Designing a nanobody against migration and invasion enhancer 1

A lysine stands out on one strand of migration and invasion enhancer 1 from Chironomidae, setting a positive charge beside a hydrophobic run of valine, leucine and valine. The starting nanobody covers this patch and reaches a nearby loop with its CDR3. All structures and binding outcomes here are computed predictions, and none comes from an experiment.

Target sequence: MESKLNEKHKVNVDIEYCGVCDFKRQCNELKTFLENSSSDADVSCTVGRRGAFEVKINNVLVHSKLQTIAFPDHQDIADNVKLCKEGKEMKSVKQQTITDCCIS

Starting nanobody: QVQLVESGGGLVQAGGSLRLSCAASGSISDYANMGWYRQAPGKQREVVATSDIYGTPYYADSVKGRFTISRDNDKNTVDLQMNNLKPEDTADYYCRAVRLDDSGTYKTYWGQGTQVTVSS

The predicted pose of the binder on its target:
């Protein structure tokens, strides 16, 4: 059994985002959401590939804008952080609807 | 039913090099993360290097500049080139792979390990 129900670890959320696409704001929004949802995770935002918004939780890629063209559902990311802290297996992350995209 | 097979371990003198390979059943492009971990006797297993589906690496601070992770599509392996080896690199080295299954769950798989011993 790979999962350990009693093991608690720090959770790292590493987000690669497209700097020229102005996705730093989206990264900061997710970071703030995670901080406000009582998630005890270390969240980092790093400039990377064009078109990217790639979310890794403990080095596992759980969302790819390069593949999906969408931003990730924030609650699903927070839920996966909780699962990782509890030593449980993560679940797929839903995509945000594009109709909520602002004009900026 | 993922099968991971490590190879390339052995005995090497300090300053030497080794190349570890991890062969996976199916295509290595199907894994969300593949990487190498190590465990020295009496210590906790620790990450050494990982590679995502795009080939983007992560390295632990203790191995940056000395170790290189790469995907070898011709051999269908994820390889770890270890240069300038030190006695503190002595450990069992394990391949780890993560794949999203059909139920929407990320499943983790481990190989059986390969021993690396670095003598002074």
């Amino acid at each position: 059994m790979e999962s350990k129900l009693n093991e608690k670890h720090k959770v790292n959320v590493d987000i690669e985002y497209c700097g020229v696409c102005d996705f730093k704001r989206q990264c900061n929004e997710l970071k703030t959401f995670l901080e406000n949802s009582s998630s005890d995770a270390d969240v980092s935002c790093t400039v990377g590939r064009r078109g990217a918004f790639e979310v890794k939780i403990n080095n596992v890629l759980v969302h790819s804008k390069l593949q999906t063209i969408a931003f990730p559902d924030h609650q699903d990311i927070a839920d996966n952080v909780k699962l990782c802290k509890e030593g449980k297996e993560m679940k797929s992350v839903k995509q945000q609807t594009i109709t909520d995209c602002c004009i900026s | 039913q993922v099968q991971l097979v490590e190879s390339g371990g052995g005995l090497v003198q300090a300053g030497g090099s080794l190349r570890l390979s991890c062969a996976a059943s199916g295509s290595i492009s199907d894994y969300a993360n593949m990487g190498w971990y190590r465990q020295a006797p009496g210590k906790q297993r620790e990450v050494v290097a990982t590679s995502d589906i795009y080939g983007t690496p992560y390295y632990a601070d203790s191995v940056k500049g000395r170790f290189t992770i790469s995907r070898d599509n011709d051999k269908n392996t994820v390889d770890l080139q270890m240069n300038n080896l030190k006695p503190e690199d002595t450990a069992d080295y394990y391949c780890r792979a993560v794949r999203l299954d059909d139920s929407g769950t990320y499943k983790t798989y481990w190989g059986q390990g390969t021993q690396v011993t670095v003598s002074s």

Residues are numbered sequentially along each chain, not by an antibody scheme. Every replacement is made in the nanobody, and each mutant is compared with the working design, the best one so far.

Tyr54 in CDR2 touches target Leu61 and hydrogen-bonds to Gln67, while Tyr106 in CDR3 lies against target Val60, Val62, Met90 and Lys91. How does changing Tyr54 to Trp and Tyr106 to Met alter the interaction?

Result: The predicted interaction is greatly diminished, and no reliable binding pose emerges. Either tyrosine's shape may matter, but the pair cannot tell us which.

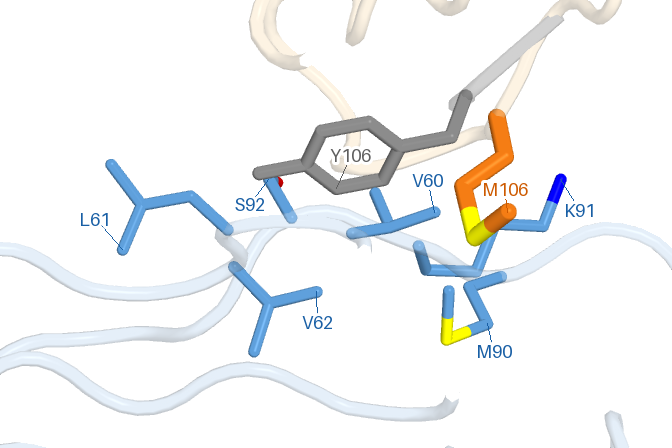
Tyr106 to Met, overlaid on the earlier pose, with the old side chain gray, the new one orange, and target residues including Val60, Val62 and Met90 blue. Each close-up shows one of several predicted models, with close polar atoms joined by dashes; some don't hold up in repeat predictions, and the text doesn't count them.

Val98 in CDR3 rests on target Val60, and Tyr54 meets target Leu61 and Gln67. Does changing Tyr54 to Leu and Val98 to Ile improve recognition?

Result: No, predicted recognition worsens, and the pose is uncertain. Leucine cannot supply tyrosine's hydrogen bond, and the larger isoleucine may crowd its neighbors.

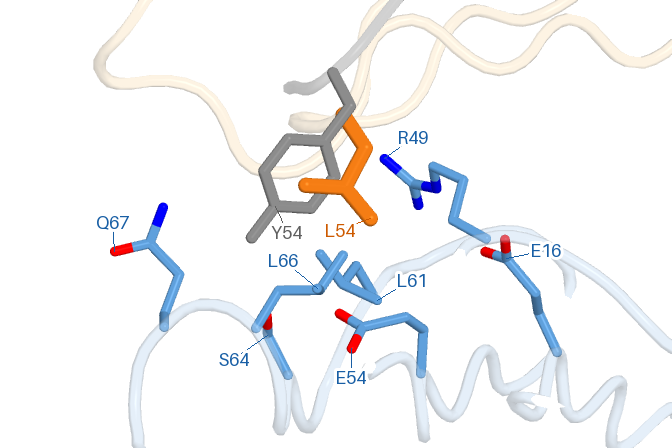
Tyr54 to Leu, overlaid on the earlier pose near target Leu61 and Gln67.

Leu100 leans on target Ser92, and Gly104 forms a backbone hydrogen bond with that same serine. Judge the mutant with Leu100 to Ser and Gly104 to Lys: does binding drop?

Result: Yes, computed binding drops sharply, with no dependable pose. Serine offers less packing surface, and lysine may resist a backbone shape that glycine adopts easily.

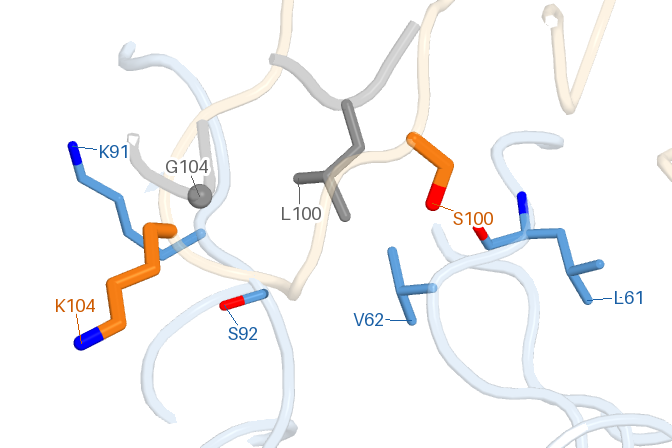
Leu100 to Ser and Gly104 to Lys, overlaid on the earlier pose near target Lys91 and Ser92.

Tyr54 offers its ring to target Leu61 and a hydrogen bond to Gln67. Is Tyr54 to Asp likely to hurt the interaction?

Result: Yes, it is predicted to hurt badly, leaving no clear pose. This lone replacement suggests that a short, charged side chain is a poor substitute for a ring beside the target's leucine.

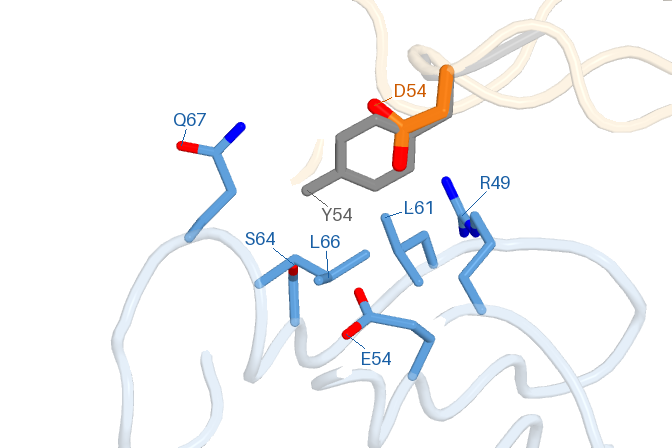
Tyr54 to Asp, overlaid on the earlier pose near target Arg49, Leu61 and Gln67.

Asp52 in CDR2 forms a salt bridge with target Lys56, while Thr105 touches target Glu89 and hydrogen-bonds to Lys91. Could Asp52 to Gly with Thr105 to Leu weaken the interaction?

Result: Yes, the modelled interaction is far weaker, and its geometry is unresolved. Neither new side chain can make the old polar contact, so both may contribute.

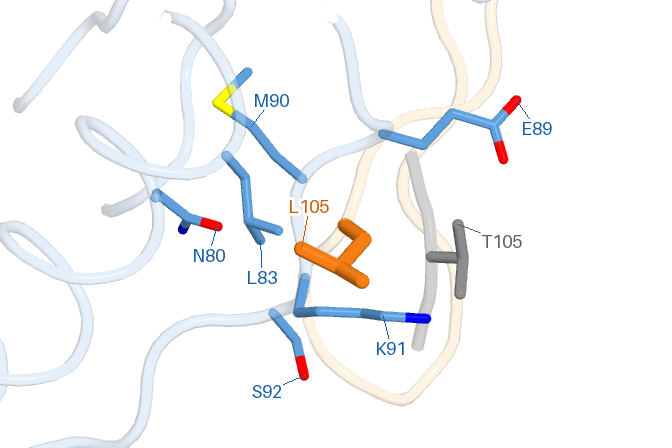
Thr105 to Leu, overlaid on the earlier pose near target Glu89 and Lys91.

Asp52 pairs with target Lys56, and Gly104 bonds to the backbone of target Ser92. If built, would a mutant with Asp52 to Glu and Gly104 to Asp beat the working design?

Result: Probably not; it is predicted to fall short and has no trustworthy pose. Glutamate keeps the charge, so its extra length or the loss of glycine's flexibility may be responsible.

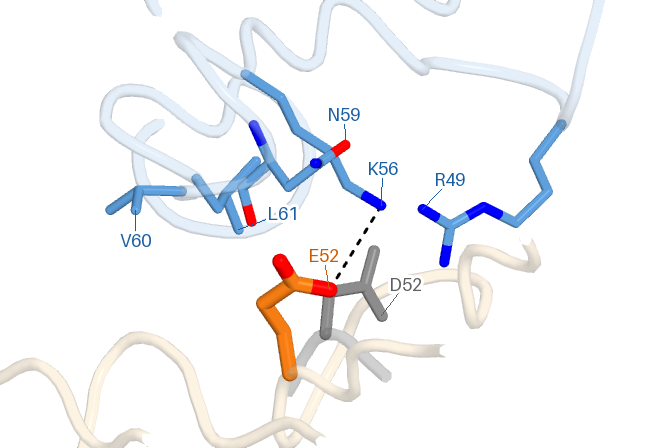
Asp52 to Glu, near target Lys56, Asn59 and Leu61.

Ile53 only grazes target Leu61, while Tyr106 sits among target Val60, Val62, Met90 and Lys91. What does changing Ile53 to Lys and Tyr106 to Phe do to the interaction?

Result: The predicted interaction is enhanced, and both replacements enter the working design. Lys53 lies along target Leu61 and hydrogen-bonds to Gln67. Phe106 keeps tyrosine's contacts, including a backbone bond to target Met90. The gain could come from lysine's reach, from removing a hydroxyl in hydrophobic surroundings, or from both.

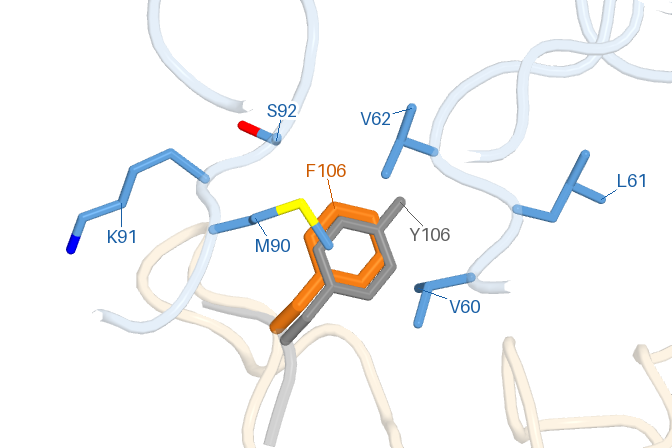
Tyr106 to Phe, near target Val60, Val62, Met90 and Lys91.

Asn33 in CDR1 hydrogen-bonds to the backbone of target Asn59 and touches Val60, while Tyr58 rests against target Asn59. Does Asn33 to Leu with Tyr58 to Ser give better recognition?

Result: Yes, computed recognition improves, and both are carried forward. Leu33 covers target Asn59 and Val60, whereas Ser58 hardly reaches Asn59. Leucine's nonpolar packing may outweigh the lost contacts, though neither replacement is tested alone.

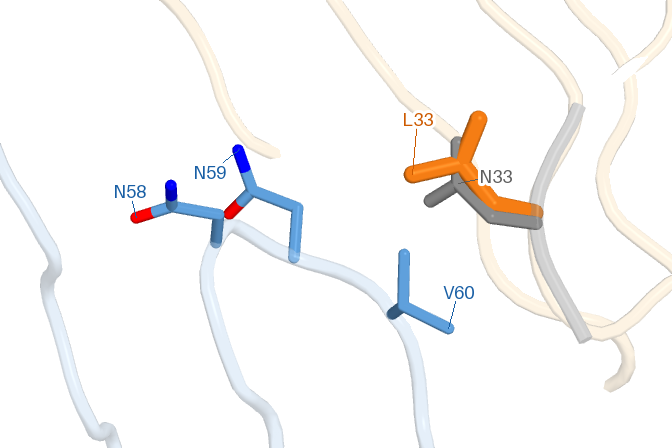
Asn33 to Leu, near target Asn59 and Val60.

Tyr54 now contacts target Leu61, and Ser58 just brushes target Asn59. Consider Tyr54 to Asp with Ser58 to Tyr: does binding fall?

Result: Yes, predicted binding falls steeply, without a convincing pose. Aspartate is the likelier cause, since it also does badly alone.

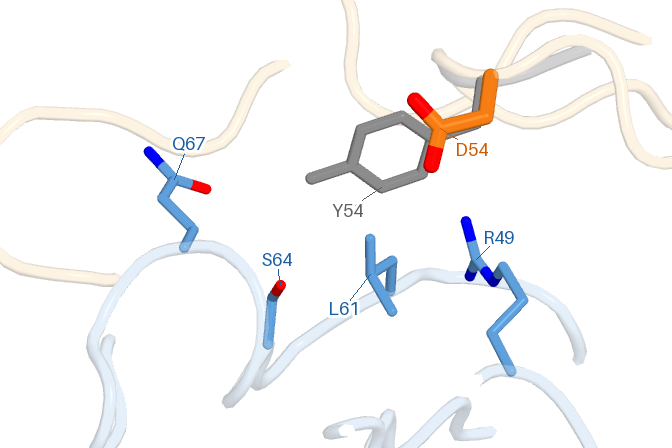
Tyr54 to Asp, overlaid on the earlier pose near target Leu61, Ser64 and Gln67.

The ring of Tyr54 still lies on target Leu61. Would you expect Tyr54 to Arg to harm the interaction?

Result: Yes, the predicted harm is large. Arg54 sits against target Arg49 instead of Leu61, bringing two positive charges together. Leu33 also loses target Val60, and Lys53 loses its bond to target Gln67. Repulsion probably adds to the cost of losing the ring.

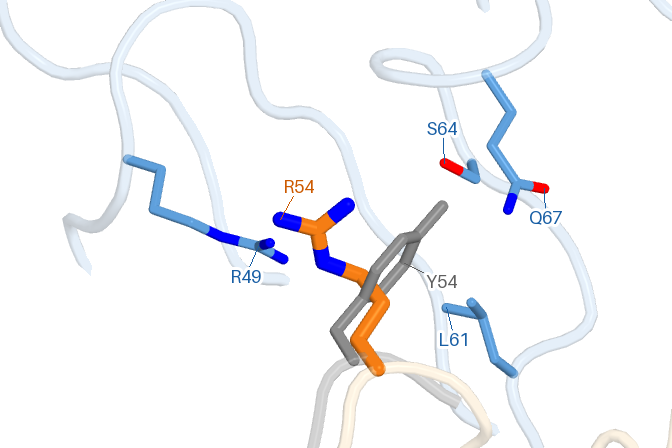
Tyr54 to Arg, near target Arg49, Leu61 and Gln67.

Asp52 bridges to target Lys56, and Phe106 nestles against target Val60, Val62, Met90 and Lys91. Could Asp52 to Asn with Phe106 to Tyr weaken the interaction?

Result: Yes, it is expected to weaken greatly, and no pose is reliable. Asparagine lacks the charge for a salt bridge, and the restored hydroxyl may add a cost.

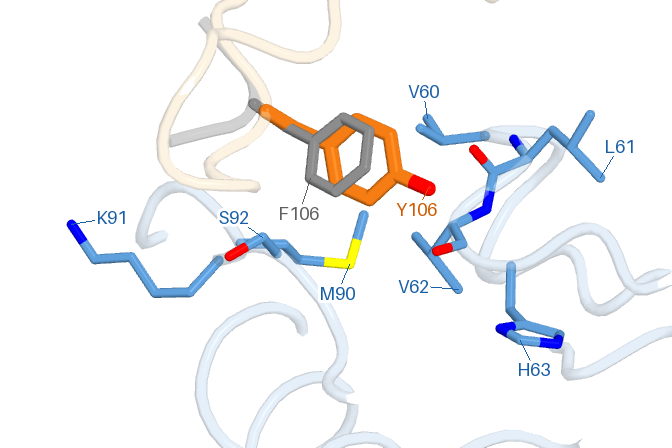
Phe106 to Tyr, overlaid on the earlier pose near target Val60, Val62 and Met90.

Thr105 touches target Glu89 and bonds to Lys91, while Thr108 scarcely meets Glu89. Would a mutant with Thr105 to Asp and Thr108 to Gln outdo the working design?

Result: Probably not; its computed binding falls far short. The nanobody adopts a different pose, with Asp105 forming a salt bridge to target Lys24 and Gln108 making no consistent contact. An acid beside target Glu89 may disfavor the original arrangement.

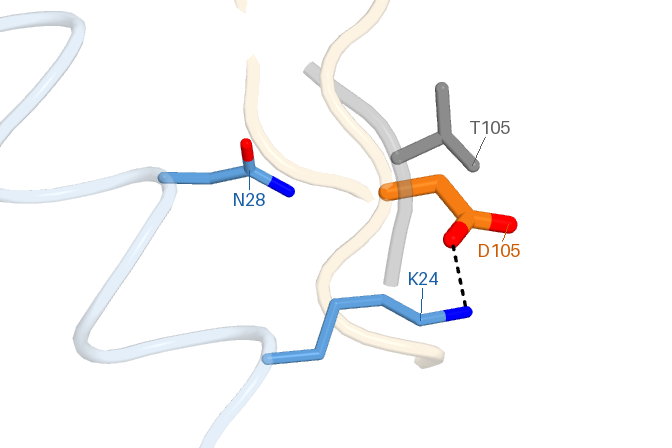
Thr105 to Asp, near target Lys24 and Asn28, with the old binder overlaid on the new pose.

Ser58 makes only glancing contact with target Asn59. How does Ser58 to His alter the interaction?

Result: The modelled interaction is enhanced, and His58 joins the working design. It rests against target Asn59, and binder Lys107 gains packing against target Glu89. The ring probably spans a gap that serine is too short to fill.

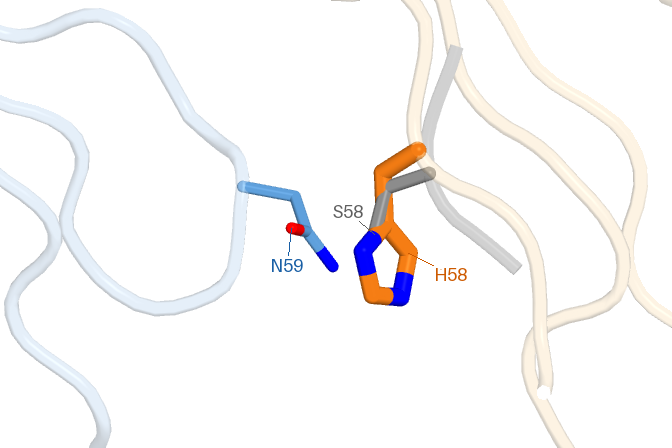
Ser58 to His, beside target Asn59.

Tyr54 now touches target Leu61 and hydrogen-bonds to Ser64, while His58 meets target Asn59. Does Tyr54 to Trp with His58 to Pro improve recognition?

Result: No, predicted recognition worsens. Trp54 reaches target Arg49, Leu66 and Gln67 and hydrogen-bonds to target Glu54, and binder Ala32 gains a backbone bond to target Leu61. However, Pro58 only skims target Lys56 and Asn59, and Phe106 loses target Val60. The new contacts apparently fail to repay those given up.

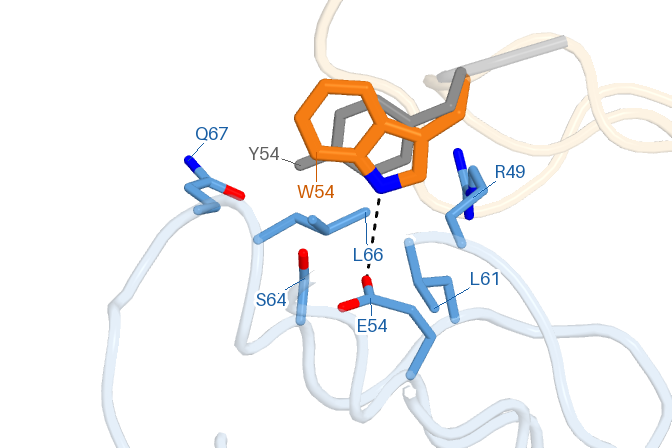
Tyr54 to Trp, near target Arg49, Glu54, Leu66 and Gln67.

His58 lies against target Asn59, and Phe106 against target Val60, Val62, Met90 and Lys91. Judge His58 to Phe with Phe106 to Met: does binding drop?

Result: Yes, predicted binding drops heavily, and the pose is uncertain. Both mutants carrying Met106 fare badly, suggesting that a flexible chain cannot replace the flat ring, although each has a second replacement.

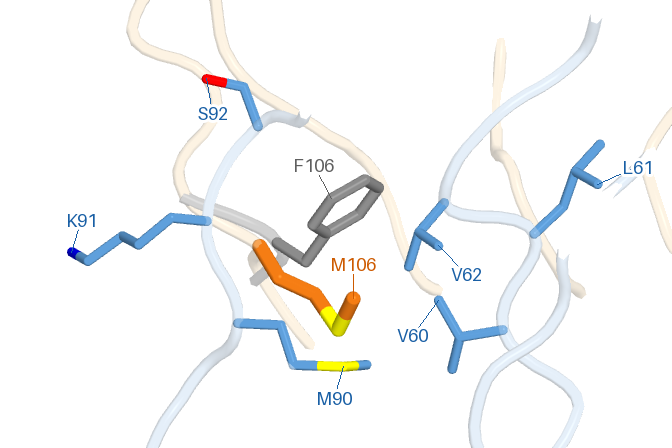
Phe106 to Met, overlaid on the earlier pose near target Val60, Val62 and Met90.

Asp52 retains its salt bridge to target Lys56. Is Asp52 to Asn, by itself, likely to hurt the interaction?

Result: Yes, the computed loss is severe, with no dependable pose. Asparagine is nearly the same size but neutral, which points to charge as the key property here.

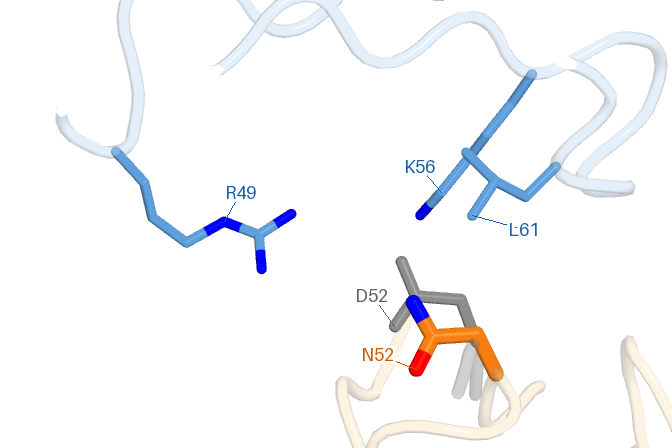
Asp52 to Asn, near target Arg49, Lys56 and Leu61.

Leu33 covers target Asn59 and Val60, and Thr105 contacts target Glu89 and Lys91. Could Leu33 to Pro with Thr105 to Lys weaken the interaction?

Result: Yes, it is predicted to be much weaker, with no clear placement on the target. Proline may distort CDR1, and the new lysine may be repelled by target Lys91.

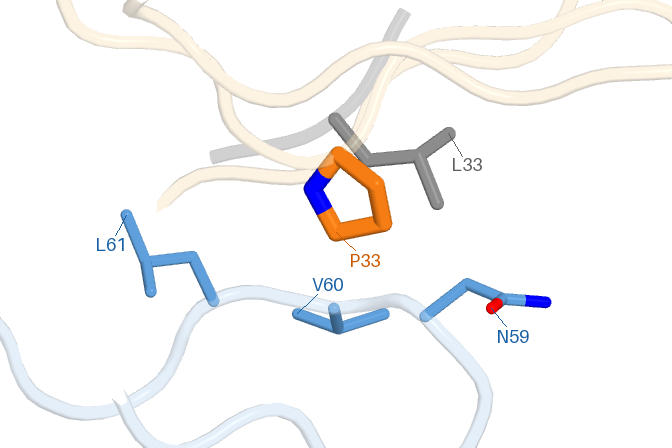
Leu33 to Pro, overlaid on the earlier pose near target Asn59 and Val60.

Tyr54 engages target Leu61 and Ser64, while Phe106 meets target Val60, Val62, Met90 and Lys91. If built, would Tyr54 to Leu with Phe106 to Tyr beat the working design?

Result: Probably not; it is predicted to trail far behind. Leu54 touches target Leu61 and Gln67 but lacks the bond to Ser64, and Tyr106 keeps phenylalanine's contacts. These modest differences do not fully explain so large a loss.

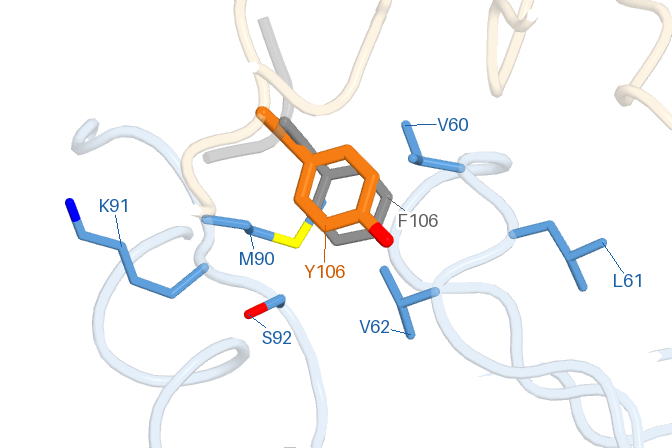
Phe106 to Tyr, near target Val60, Val62, Met90 and Lys91.

The best design overall carries Asn33 to Leu, Ile53 to Lys, Tyr58 to His and Tyr106 to Phe. It is predicted to bind far better than the start, and its interface is modelled with confidence.

Final nanobody: QVQLVESGGGLVQAGGSLRLSCAASGSISDYALMGWYRQAPGKQREVVATSDKYGTPHYADSVKGRFTISRDNDKNTVDLQMNNLKPEDTADYYCRAVRLDDSGTFKTYWGQGTQVTVSS

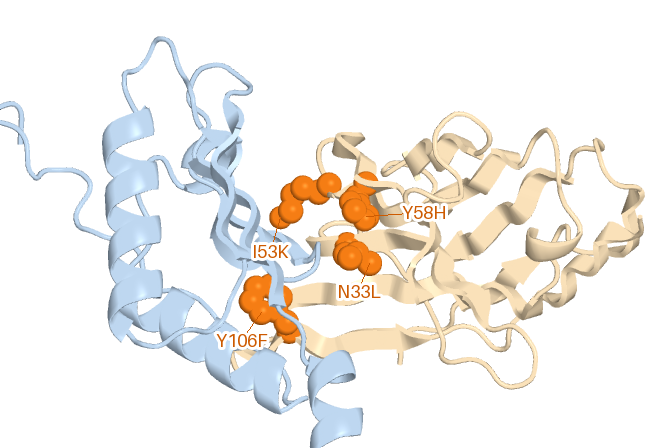
The whole final complex, with the target pale blue, the binder pale orange, and side chains that differ from the start as orange spheres.

The predictions favor a binder that meets target Lys56 with aspartate at position 52 and target Leu61 with tyrosine at 54. Single replacements support both choices, as they do histidine over serine at 58, beside target Asn59. Paired replacements suggest phenylalanine at 106 against target Val60, Val62 and Met90, leucine at 33 over target Asn59 and Val60, and lysine at 53 reaching target Gln67.

Along the target loop from Glu89 to Ser92, the favored binder keeps Leu100, Gly104, Thr105 and Lys107, though none is tested alone and Lys107 is never varied. The clearest things to avoid are neutralizing Asp52 and putting a charge of either sign at binder position 54. Less certainly, the predictions also discourage leucine or tryptophan at 54, methionine at 106, and charged side chains at 104 or 105.